# Fitting a Nanobody to the Leucine-Rich Face of a Bacterial Decarboxylase

The target is phosphopantothenoylcysteine decarboxylase from bacteria, an enzyme of coenzyme A synthesis; the chain shown may be one domain of it. The binder is a nanobody. Residues are numbered sequentially along each chain as shown, not by an antibody scheme.

Target sequence: MLLRDRKMIVTGGPTREWLDPVRFISNPSTGRMGVAIAEACFGRSKDTVFIHGPIYAELLNAKKFRCTPVETTEDMLKAVLKELEENSVLIMAAAPADYSPENKVVKK

Starting nanobody: QVQLQESGGGLVQAGGSLRLSCAASGNIFSRNINGWYRQAPGKEREFVAAILSDGRTLYADSVKGRFTISRDNAKNTVYLQMNSLKPEDTAVYYCASVQNGYWGQGTQVTVSS

In silico complex, binder last:
């Protein structure tokens, strides 16, 4: 249950990790869970921000919560850390890359 | 109720080192993002370093290469090793449990020239 005095920081969607200008590593995610969580938080909390990787723009049509698009896991983390306040709650629904660089499978 | 307690601050000459510790009263670090922030007088609180649940780390550009964040899950403690300290590193340093929004009371670090 979300408190009226809390700032909600919700992550969603995948991230991309660029190995060079052409190749990246990413996990599958549509972002639907993150959007649903952010929508449930909006209006019930002091503030709601949805920090998200690449997702279909249609998922965000007519949504009223603040959105911060990011591409990489590092950028997502920087955005989360910039938004962090006392009494913030982070809900991680994003699917960031789970592997270290030496263990990642390269997509072509 | 979970409490975060920083320790290890103090006065140190420029070029010196300090290690900050953040102990939690509960088991809250092992699957969370943990971070260090700092606030100098008259300035906004700024991000310093973070460690993810899987061990990856992130640093502010101003401290990269000089500071190292680490975590000891068995001791429920997060550390910030600060090397090559500069007067501009002078601040109150806070630890935070990012997912829960818990913050410590802060520890003063003063770097003299």
């Amino acid at each position: 249950m979300l408190l009226r005095d809390r700032k909600m920081i919700v992550t969603g969607g995948p991230t991309r990790e660029w190995l060079d200008p052409v190749r990246f590593i990413s996990n599958p995610s549509t972002g639907r869970m993150g959007v649903a969580i952010a929508e449930a938080c909006f209006g019930r909390s002091k503030d709601t921000v949805f920090i998200h990787g690449p997702i279909y723009a249609e998922l965000l049509n007519a949504k009223k919560f603040r959105c911060t698009p990011v591409e990489t896991t590092e950028d997502m983390l920087k955005a989360v850390l910039k938004e962090l306040e006392e009494n913030s709650v982070l809900i991680m629904a994003a699917a960031p890359a789970d592997y270290s660089p030496e263990n990642k499978v390269v997509k072509k | 109720q979970v409490q975060l307690q920083e320790s290890g601050g103090g006065l140190v000459q420029a070029g010196g080192s300090l290690r900050l510790s953040c102990a939690a009263s509960g088991n809250i670090f092992s699957r969370n993002i943990n971070g260090w922030y700092r606030q100098a007088p008259g300035k906004e609180r700024e991000f310093v370093a973070a460690i993810l649940s899987d061990g990856r780390t992130l640093y502010a550009d101003s401290v990269k290469g000089r500071f190292t964040i680490s975590r000891d899950n068995a001791k429920n403690t997060v550390y910030l090793q600060m090397n090559s300290l500069k007067p501009e590193d002078t601040a109150v340093y806070y630890c935070a449990s990012v997912q829960n929004g818990y913050w410590g009371q802060g520890t003063q670090v003063t770097v003299s020239s």

This site poses a mixed chemical problem. A target helix offers greasy side chains, L77 and L81, with charged E74 and K78 among them. Next to it, a loop from L84 to S88 carries two acids, E85 and E86, and leads into a strand containing L90. Target R6 adds a positive charge nearby. A binder must therefore cover leucines, satisfy exposed backbone and respect charge, all at once.

The starting nanobody lays F47, A50, L52 and L58 against the helix leucines. Its V98 and W103 cover target L84, its R45 forms a salt bridge with target E86, and its CDR3 backbone bonds to target L90, S88 and R6.

Structures and outcomes alike are computed, not measured: each verdict reflects how a structure prediction model rates that variant's interface.

## CDR1 beside the helix

Q: What happens when the first candidate carries R31→L + I33→M in CDR1? In the starting design, R31 has no steady target contact, while I33 lightly meets target L77 and L90.

A: The candidate outperforms the start in silico, so L31 and M33 carry forward in the current lead. M33 now rests firmly against target L77, while L31 still reaches nothing. A plausible reason is that methionine's long, nonpolar side chain suits a leucine surface, though the two mutations are not tested apart.

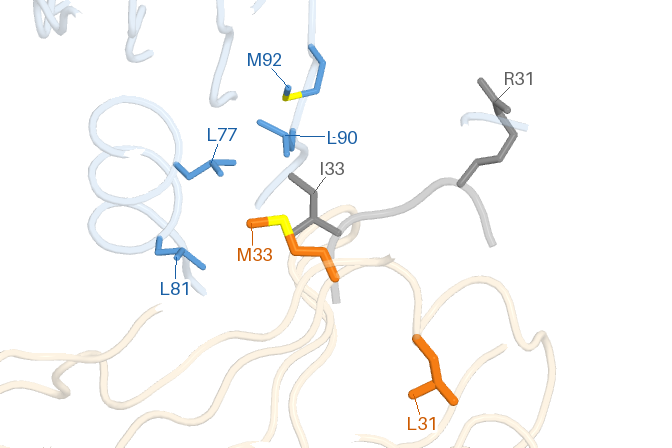
Close-up of I33→M and R31→L near target L77, L81, L90 and M92, with the old side chains gray, the new ones orange and the target's residues blue. These views use one predicted model apiece and draw its polar contacts as dashes; a bond that most other predictions lack is treated as absent in the text.

## CDR2 and the CDR3 strand contact

Q: Can the lead take D54→S + R56→I in CDR2 together with Q99→D in CDR3? D54 touches nothing steadily and R56 lies against target N103. Q99 pairs backbone to backbone with target L90 and also rests its side chain there.

A: This candidate performs on a par with the current lead in silico, and the lead stays as it is. D99 keeps the backbone pairing but loses the side-chain contact, I56 only grazes target L77 and S100, and S54 touches nothing. With three mutations at once, the contacts cannot show whether gains and losses cancel.

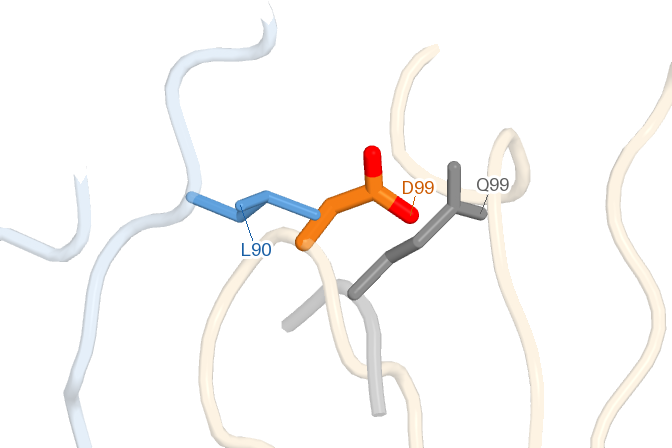
Close-up of Q99→D beside target L90.

Q: What if two small residues grow, through A50→L + G101→H? A50 in CDR2 sits against target L81, and G101 in CDR3 pairs its backbone with that of target N87.

A: In silico, the candidate underperforms the current lead by a wide margin, and neither mutation is kept. The model finds no placement it trusts, so no new contacts can be read. Added bulk at closely packed positions is a likely cause, but which mutation does more harm is unresolved.

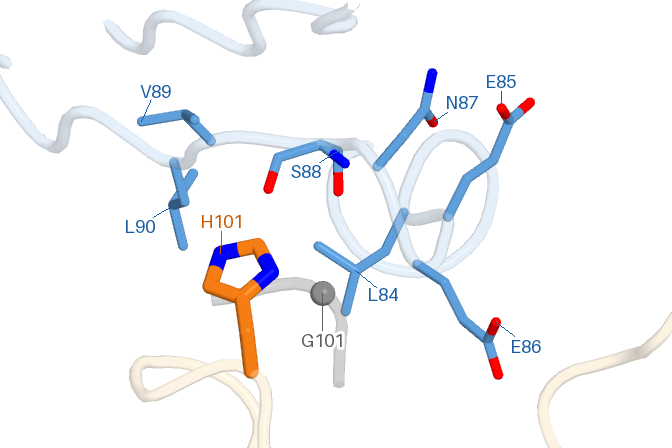
Close-up of G101→H near target L84, E85, E86, N87, S88, V89 and L90.

Q: How does Q99→D behave alone? The lead still has Q99, with its backbone pairing and side-chain contact at target L90.

A: Alone, the mutation underperforms in silico, plainly though not drastically, and the lead keeps Q99. The modelled pose is too uncertain to show what D99 does. Perhaps a short, charged side chain is a poorer neighbor for a leucine than the longer, neutral glutamine.

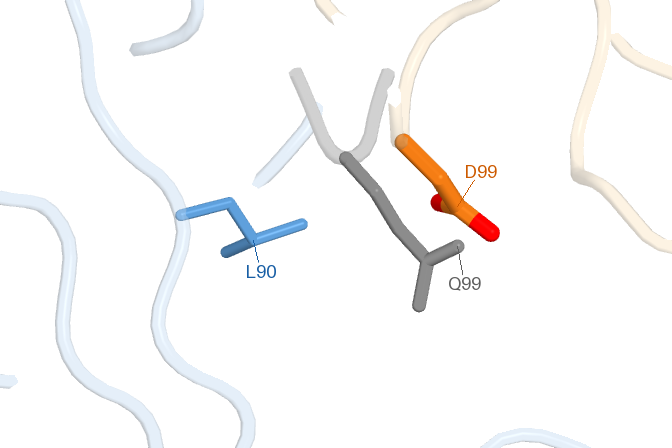
Close-up of the single mutation Q99→D beside target L90.

Q: Does V98→I + G101→E suit the same loop? V98 covers target L81 and L84, and G101 holds its backbone pairing with target N87.

A: The pair falls far behind the current lead in silico, which remains unchanged. Again the prediction gives no dependable pose. Glutamate brings both size and negative charge toward a target loop that already holds E85 and E86, which may be the larger problem, but the isoleucine is not tested separately.

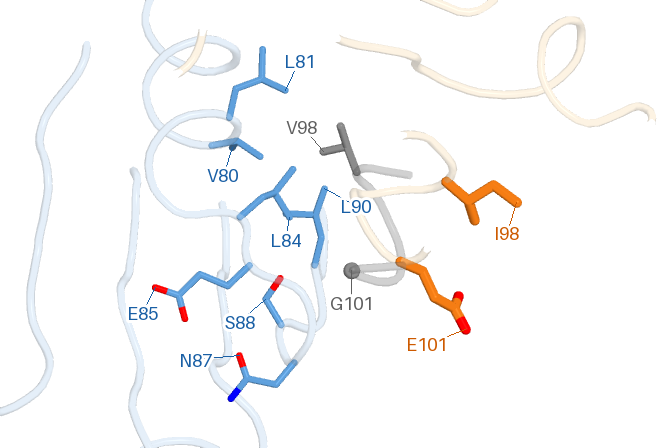
Close-up of G101→E and V98→I near target V80, L81, L84, E85, N87, S88 and L90.

## CDR1, CDR2 and CDR3 in combination

Q: What does Q99→D do in the company of N32→L + D54→T? Neither N32 in CDR1 nor D54 in CDR2 has a steady target contact, and Q99 still pairs with target L90.

A: Together they outperform the current lead in silico, so L32, T54 and D99 join it. D99 retains the backbone pairing, L32 and T54 still reach nothing steadily, and the unchanged R56 gains contact with target T73. Because Q99→D alone underperforms, the gain seems to depend on N32→L, D54→T or the combination; the contacts do not say which.

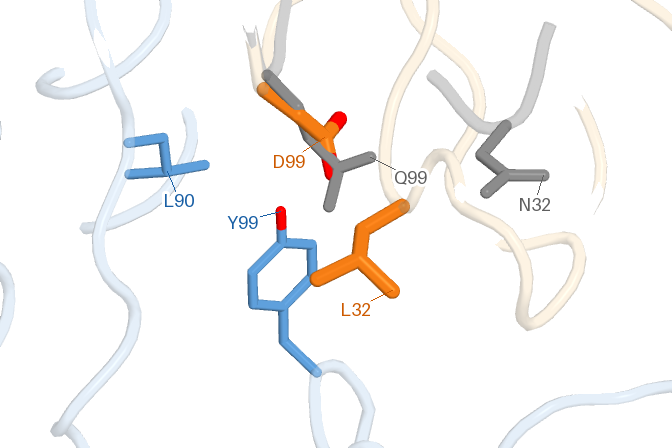
Close-up of Q99→D and N32→L near target L90 and Y99.

Q: Is there room for subtle swaps in CDR2, S53→T + L58→M? S53 has no steady target contact, whereas L58 lies against target L77.

A: The candidate underperforms by a large margin in silico, and S53 and L58 stay. No reliable pose emerges. Methionine is as nonpolar as leucine, so polarity does not account for the result at position 58, and the contacts leave the cause open.

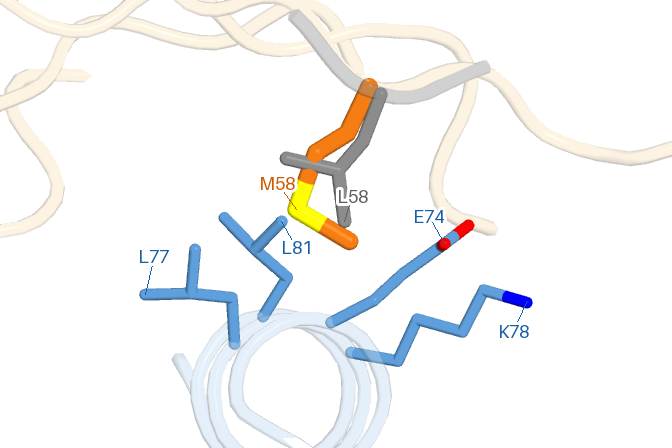
Close-up of L58→M near target E74, L77, K78 and L81.

Q: Can V98 become a residue of similar size but different polarity, V98→T? In the lead, V98 touches target L81 and L84.

A: This single mutation is far worse than the current lead in silico, and V98 is retained. The model cannot place the variant with confidence. Since size hardly changes, the likely reason is polarity: threonine's hydroxyl group is a poor match for two leucines.

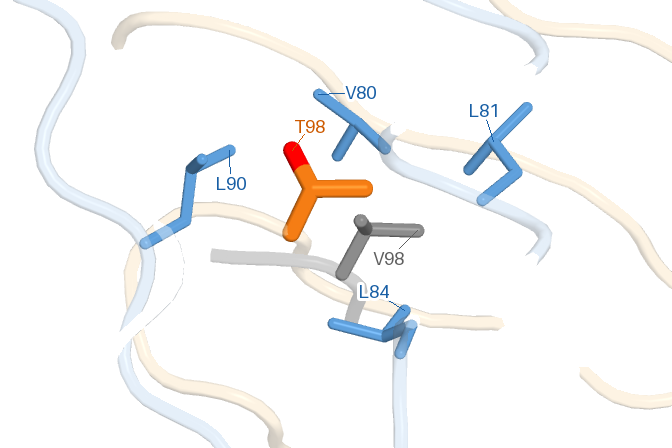
Close-up of V98→T near target V80, L81, L84 and L90.

## The R6 corner and the loop edge

Q: What follows from N34→V in CDR1 with N100→D + Y102→S in CDR3? N34 has no steady target contact, N100 makes a hydrogen bond to target R6 through its own backbone, and Y102 only brushes target N87.

A: The trio outperforms in silico, and the current lead now carries V34, D100 and S102. D100 keeps the backbone bond to target R6, S102 gives up the light contact with N87, and V34 still touches nothing. A negative charge near the positive R6 may help, but this candidate cannot separate that from the other two mutations.

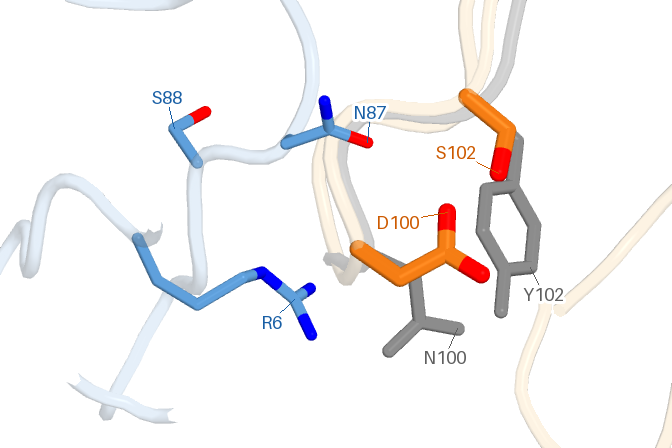
Close-up of N100→D and Y102→S near target R6, N87 and S88.

Q: Can the lead do without its CDR2 arginine, in R56→G + A96→L + D99→N? R56 lies along target T73 and L77 and forms a salt bridge with target D98. A96 lightly meets target L84, and D99 pairs its backbone with target L90.

A: No part of this candidate is adopted, because it sits far below the current lead in silico. Its predicted pose cannot be trusted. Glycine has no side chain to replace the arginine's contacts, which is one plausible cost, though A96→L and D99→N may contribute.

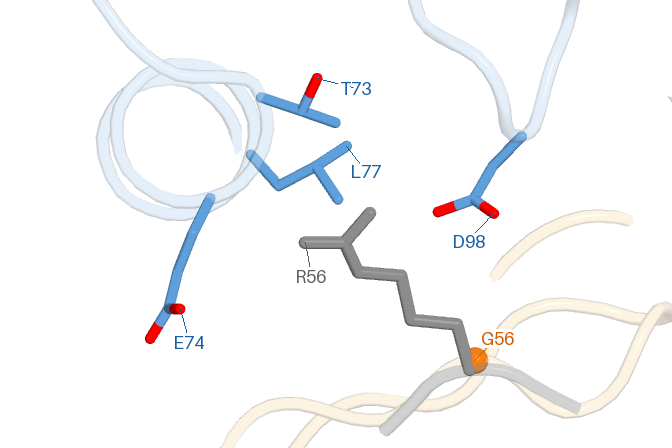
Close-up of R56→G, with the variant laid onto the earlier design's pose, near target T73, E74, L77 and D98.

Q: How small a change does G101 tolerate, when G101→A comes with T54→D? G101 pairs its backbone with target N87 and S88, and T54 lightly touches target D98.

A: Even so, the candidate strongly underperforms in silico, and the lead keeps T54 and G101. Here the binder shifts: A101 rests on target S88 without the former backbone pairing, and D54 has no steady contact. R56 loses T73, L77 and its salt bridge with D98, while L58 gains contact with target E74. Glycine's lack of a side chain may matter at 101, but T54→D could share the blame.

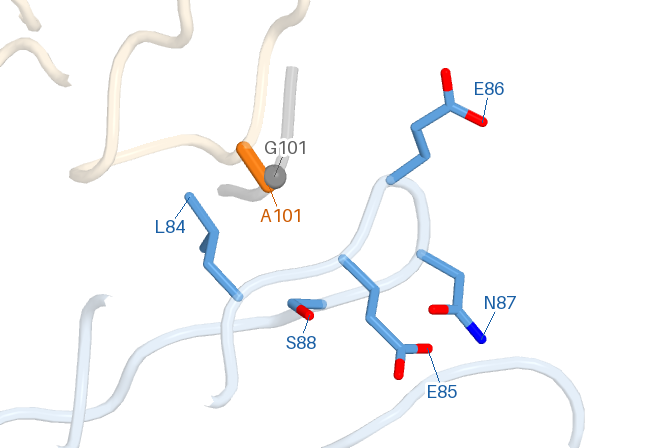
Close-up of G101→A near target L84, E85, E86, N87 and S88.

## The outer part of CDR1

Q: Can a residue away from the target matter, as in F29→Q? F29 in CDR1 has no steady target contact.

A: Here the candidate outperforms the current lead in silico, and Q29 is carried forward. Q29 touches nothing either. Elsewhere, L32 settles against target M92, a match of nonpolar side chains, while R56 loses its salt bridge with target D98. These shifts are indirect, and the contacts do not explain how position 29 brings the gain.

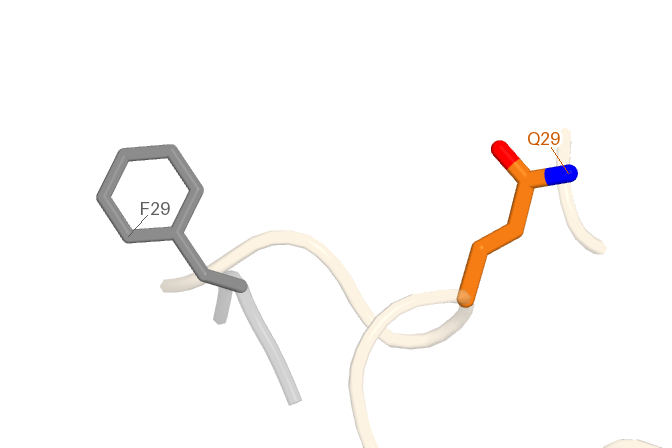
Close-up of F29→Q, with the old binder laid onto the new pose and no target residue close enough to be drawn.

## The CDR3 tip and the CDR2 arginine

Q: Does D100 need its charge, or will D100→Q do? D100 bonds to target R6 through its backbone.

A: Glutamine at this position underperforms heavily in silico, so D100 stays. Q100 still makes the backbone bond to target R6, so losing that bond cannot be the explanation. The likelier one is charge: glutamine is neutral, while aspartate offers a negative partner near a positive arginine.

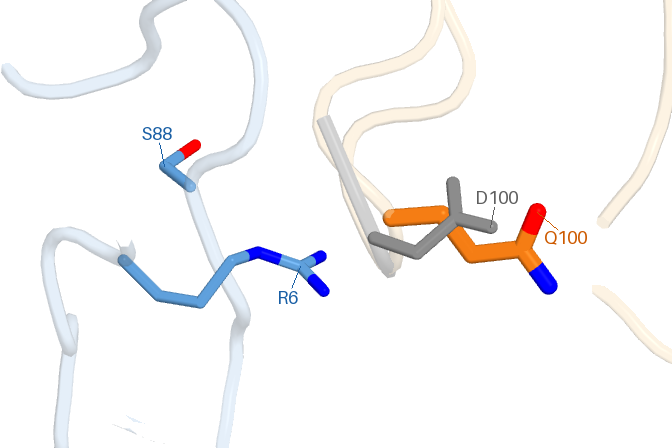
Close-up of D100→Q near target R6 and S88.

Q: What about a gentler change at that position, D100→N, alongside T54→S + R56→I? T54 has no steady target contact, R56 lies against target T73 and L77, and D100 keeps its backbone bond to target R6.

A: In silico this candidate underperforms, clearly but less severely than the glutamine variant, and the lead is unchanged. N100 keeps the backbone bond, S54 and I56 have no steady contact, and R45 loses its salt bridge with target E86. Losing negative charge near R6 may again contribute, alongside the missing R56 contacts.

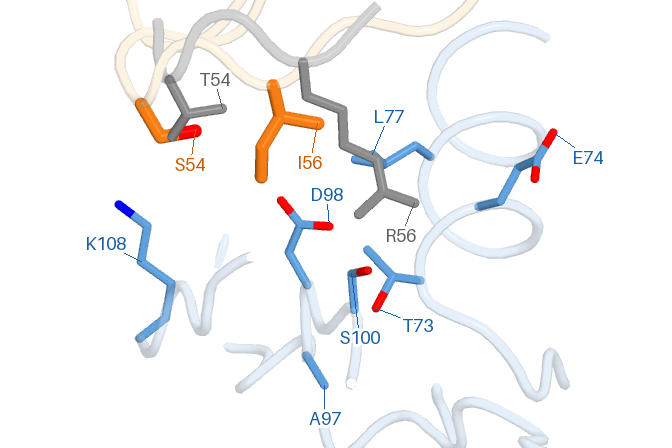
Close-up of R56→I and T54→S near target T73, E74, L77, A97, D98, S100 and K108.

Q: Could larger nonpolar groups gain ground, with D99→W + G101→L in CDR3 and R56→Q in CDR2? D99 pairs its backbone with target L90, G101 does so with target N87 and S88, and R56 lies along target T73 and L77.

A: The result is far below the current lead in silico, and all three original residues remain. The model offers no credible pose. Bulk is the probable difficulty, since tryptophan and leucine replace much smaller residues where the CDR3 backbone runs close to the target, but the share of each mutation is unknown.

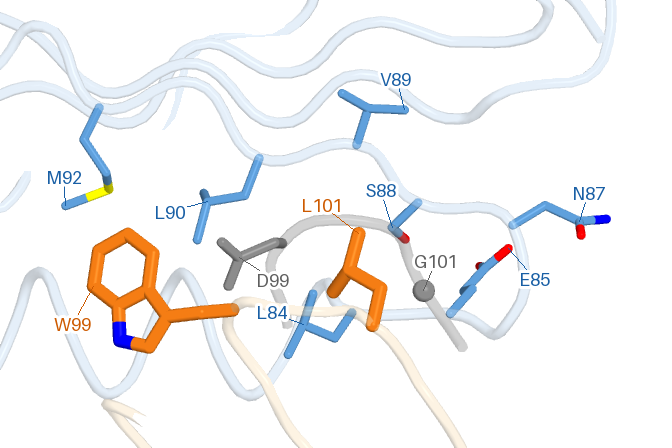
Close-up of G101→L and D99→W near target L84, E85, N87, S88, V89, L90 and M92.

Q: Does a shorter polar residue serve at 56 while 98 turns acidic, in R56→N + V98→E? R56 meets target T73 and L77, and V98 covers target L84.

A: By a large margin, the candidate underperforms in silico, and the lead holds. Its new contacts cannot be read with any confidence. A charged glutamate facing leucine is a likely fault, in keeping with the poor result for threonine at 98, while the effect of R56→N stays unresolved.

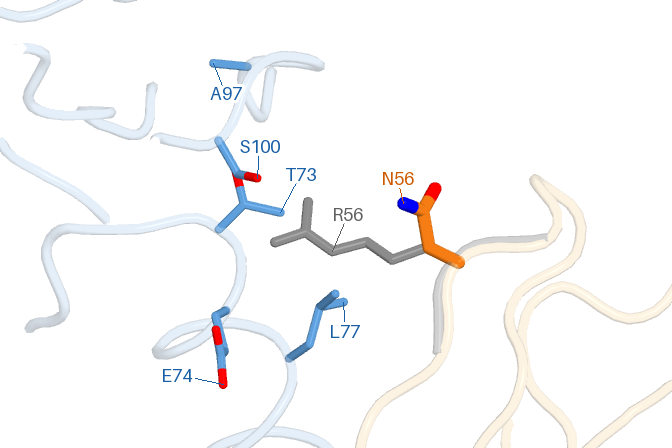
Close-up of R56→N, with the variant laid onto the earlier design's pose, near target T73, E74, L77, A97 and S100.

Q: Can the CDR3 tip accept D100→N + G101→S while CDR2 takes R56→P? D100 bonds through its backbone to target R6, G101 pairs with target N87 and S88, and R56 contacts target T73 and L77.

A: This candidate also lands far behind in silico, and none of its mutations is adopted. No firm pose is predicted. The loss of D100's charge may be part of the reason, but three mutations at contacting positions cannot be disentangled.

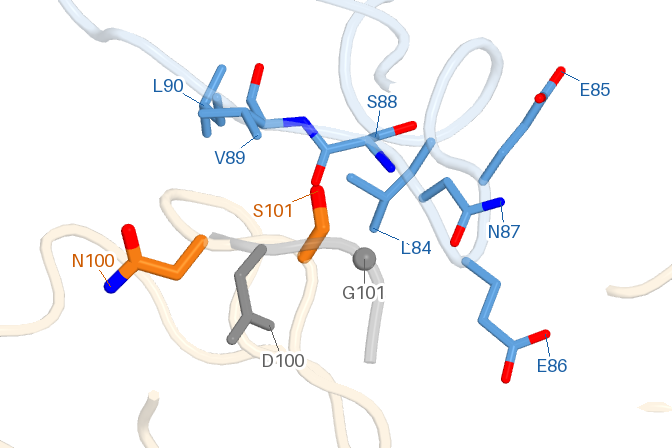
Close-up of G101→S and D100→N near target L84, E85, E86, N87, S88, V89 and L90.

## The assembled interface

The overall best design is the lead that gained F29→Q, and it far outperforms the starting nanobody in silico. Its predicted interface is confident. Relative to the start it carries Q29, L31, L32, M33, V34, T54, D99, D100 and S102.

Final nanobody: QVQLQESGGGLVQAGGSLRLSCAASGNIQSLLMVGWYRQAPGKEREFVAAILSTGRTLYADSVKGRFTISRDNAKNTVYLQMNSLKPEDTAVYYCASVDDGSWGQGTQVTVSS

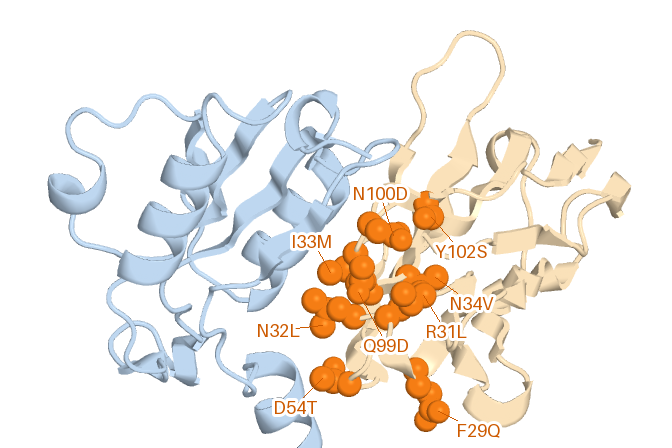
The whole final complex, with the target pale blue, the binder pale orange and the side chains that differ from the start shown as orange spheres.

## What this target wants from a binder

The predictions favor a nonpolar patch over the target's leucines. In the final model, M33, F47, A50, L52 and L58 cover L77 and L81, V98 covers L84, and L32 meets M92. Position 98 gives the clearest lesson: threonine alone is strongly disfavored, and glutamate fares badly in company. Isoleucine remains unresolved because it was paired with G101→E.

CDR3 must also meet the target's backbone. Glycine is favored at 101, where every candidate with a side chain falls far behind, although none of those mutations was tested alone. At 99, the backbone pairing with target L90 is the constant feature. Aspartate there depends on context, underperforming alone on an early lead yet belonging to the best design.

Charge deserves care. Aspartate is favored at 100, near target R6: glutamine alone costs a great deal, and both candidates returning to asparagine underperform, though with other mutations present. Arginine at 56 contacts T73 and L77, and no replacement improves on it, but each was tested in company. The framework's R45 pairs with target E86, and Y37 bonds to the backbone of L81; neither was varied. One blemish remains, as the binder's K64 sits near target K78, two like charges.

The predictions therefore advise against polar or charged groups facing the leucines, side chains at 101, and loss of the negative charge at 100. They also suggest looking beyond direct contacts, since F29→Q helps without touching the target. Whether any of these designs truly binds is still unknown.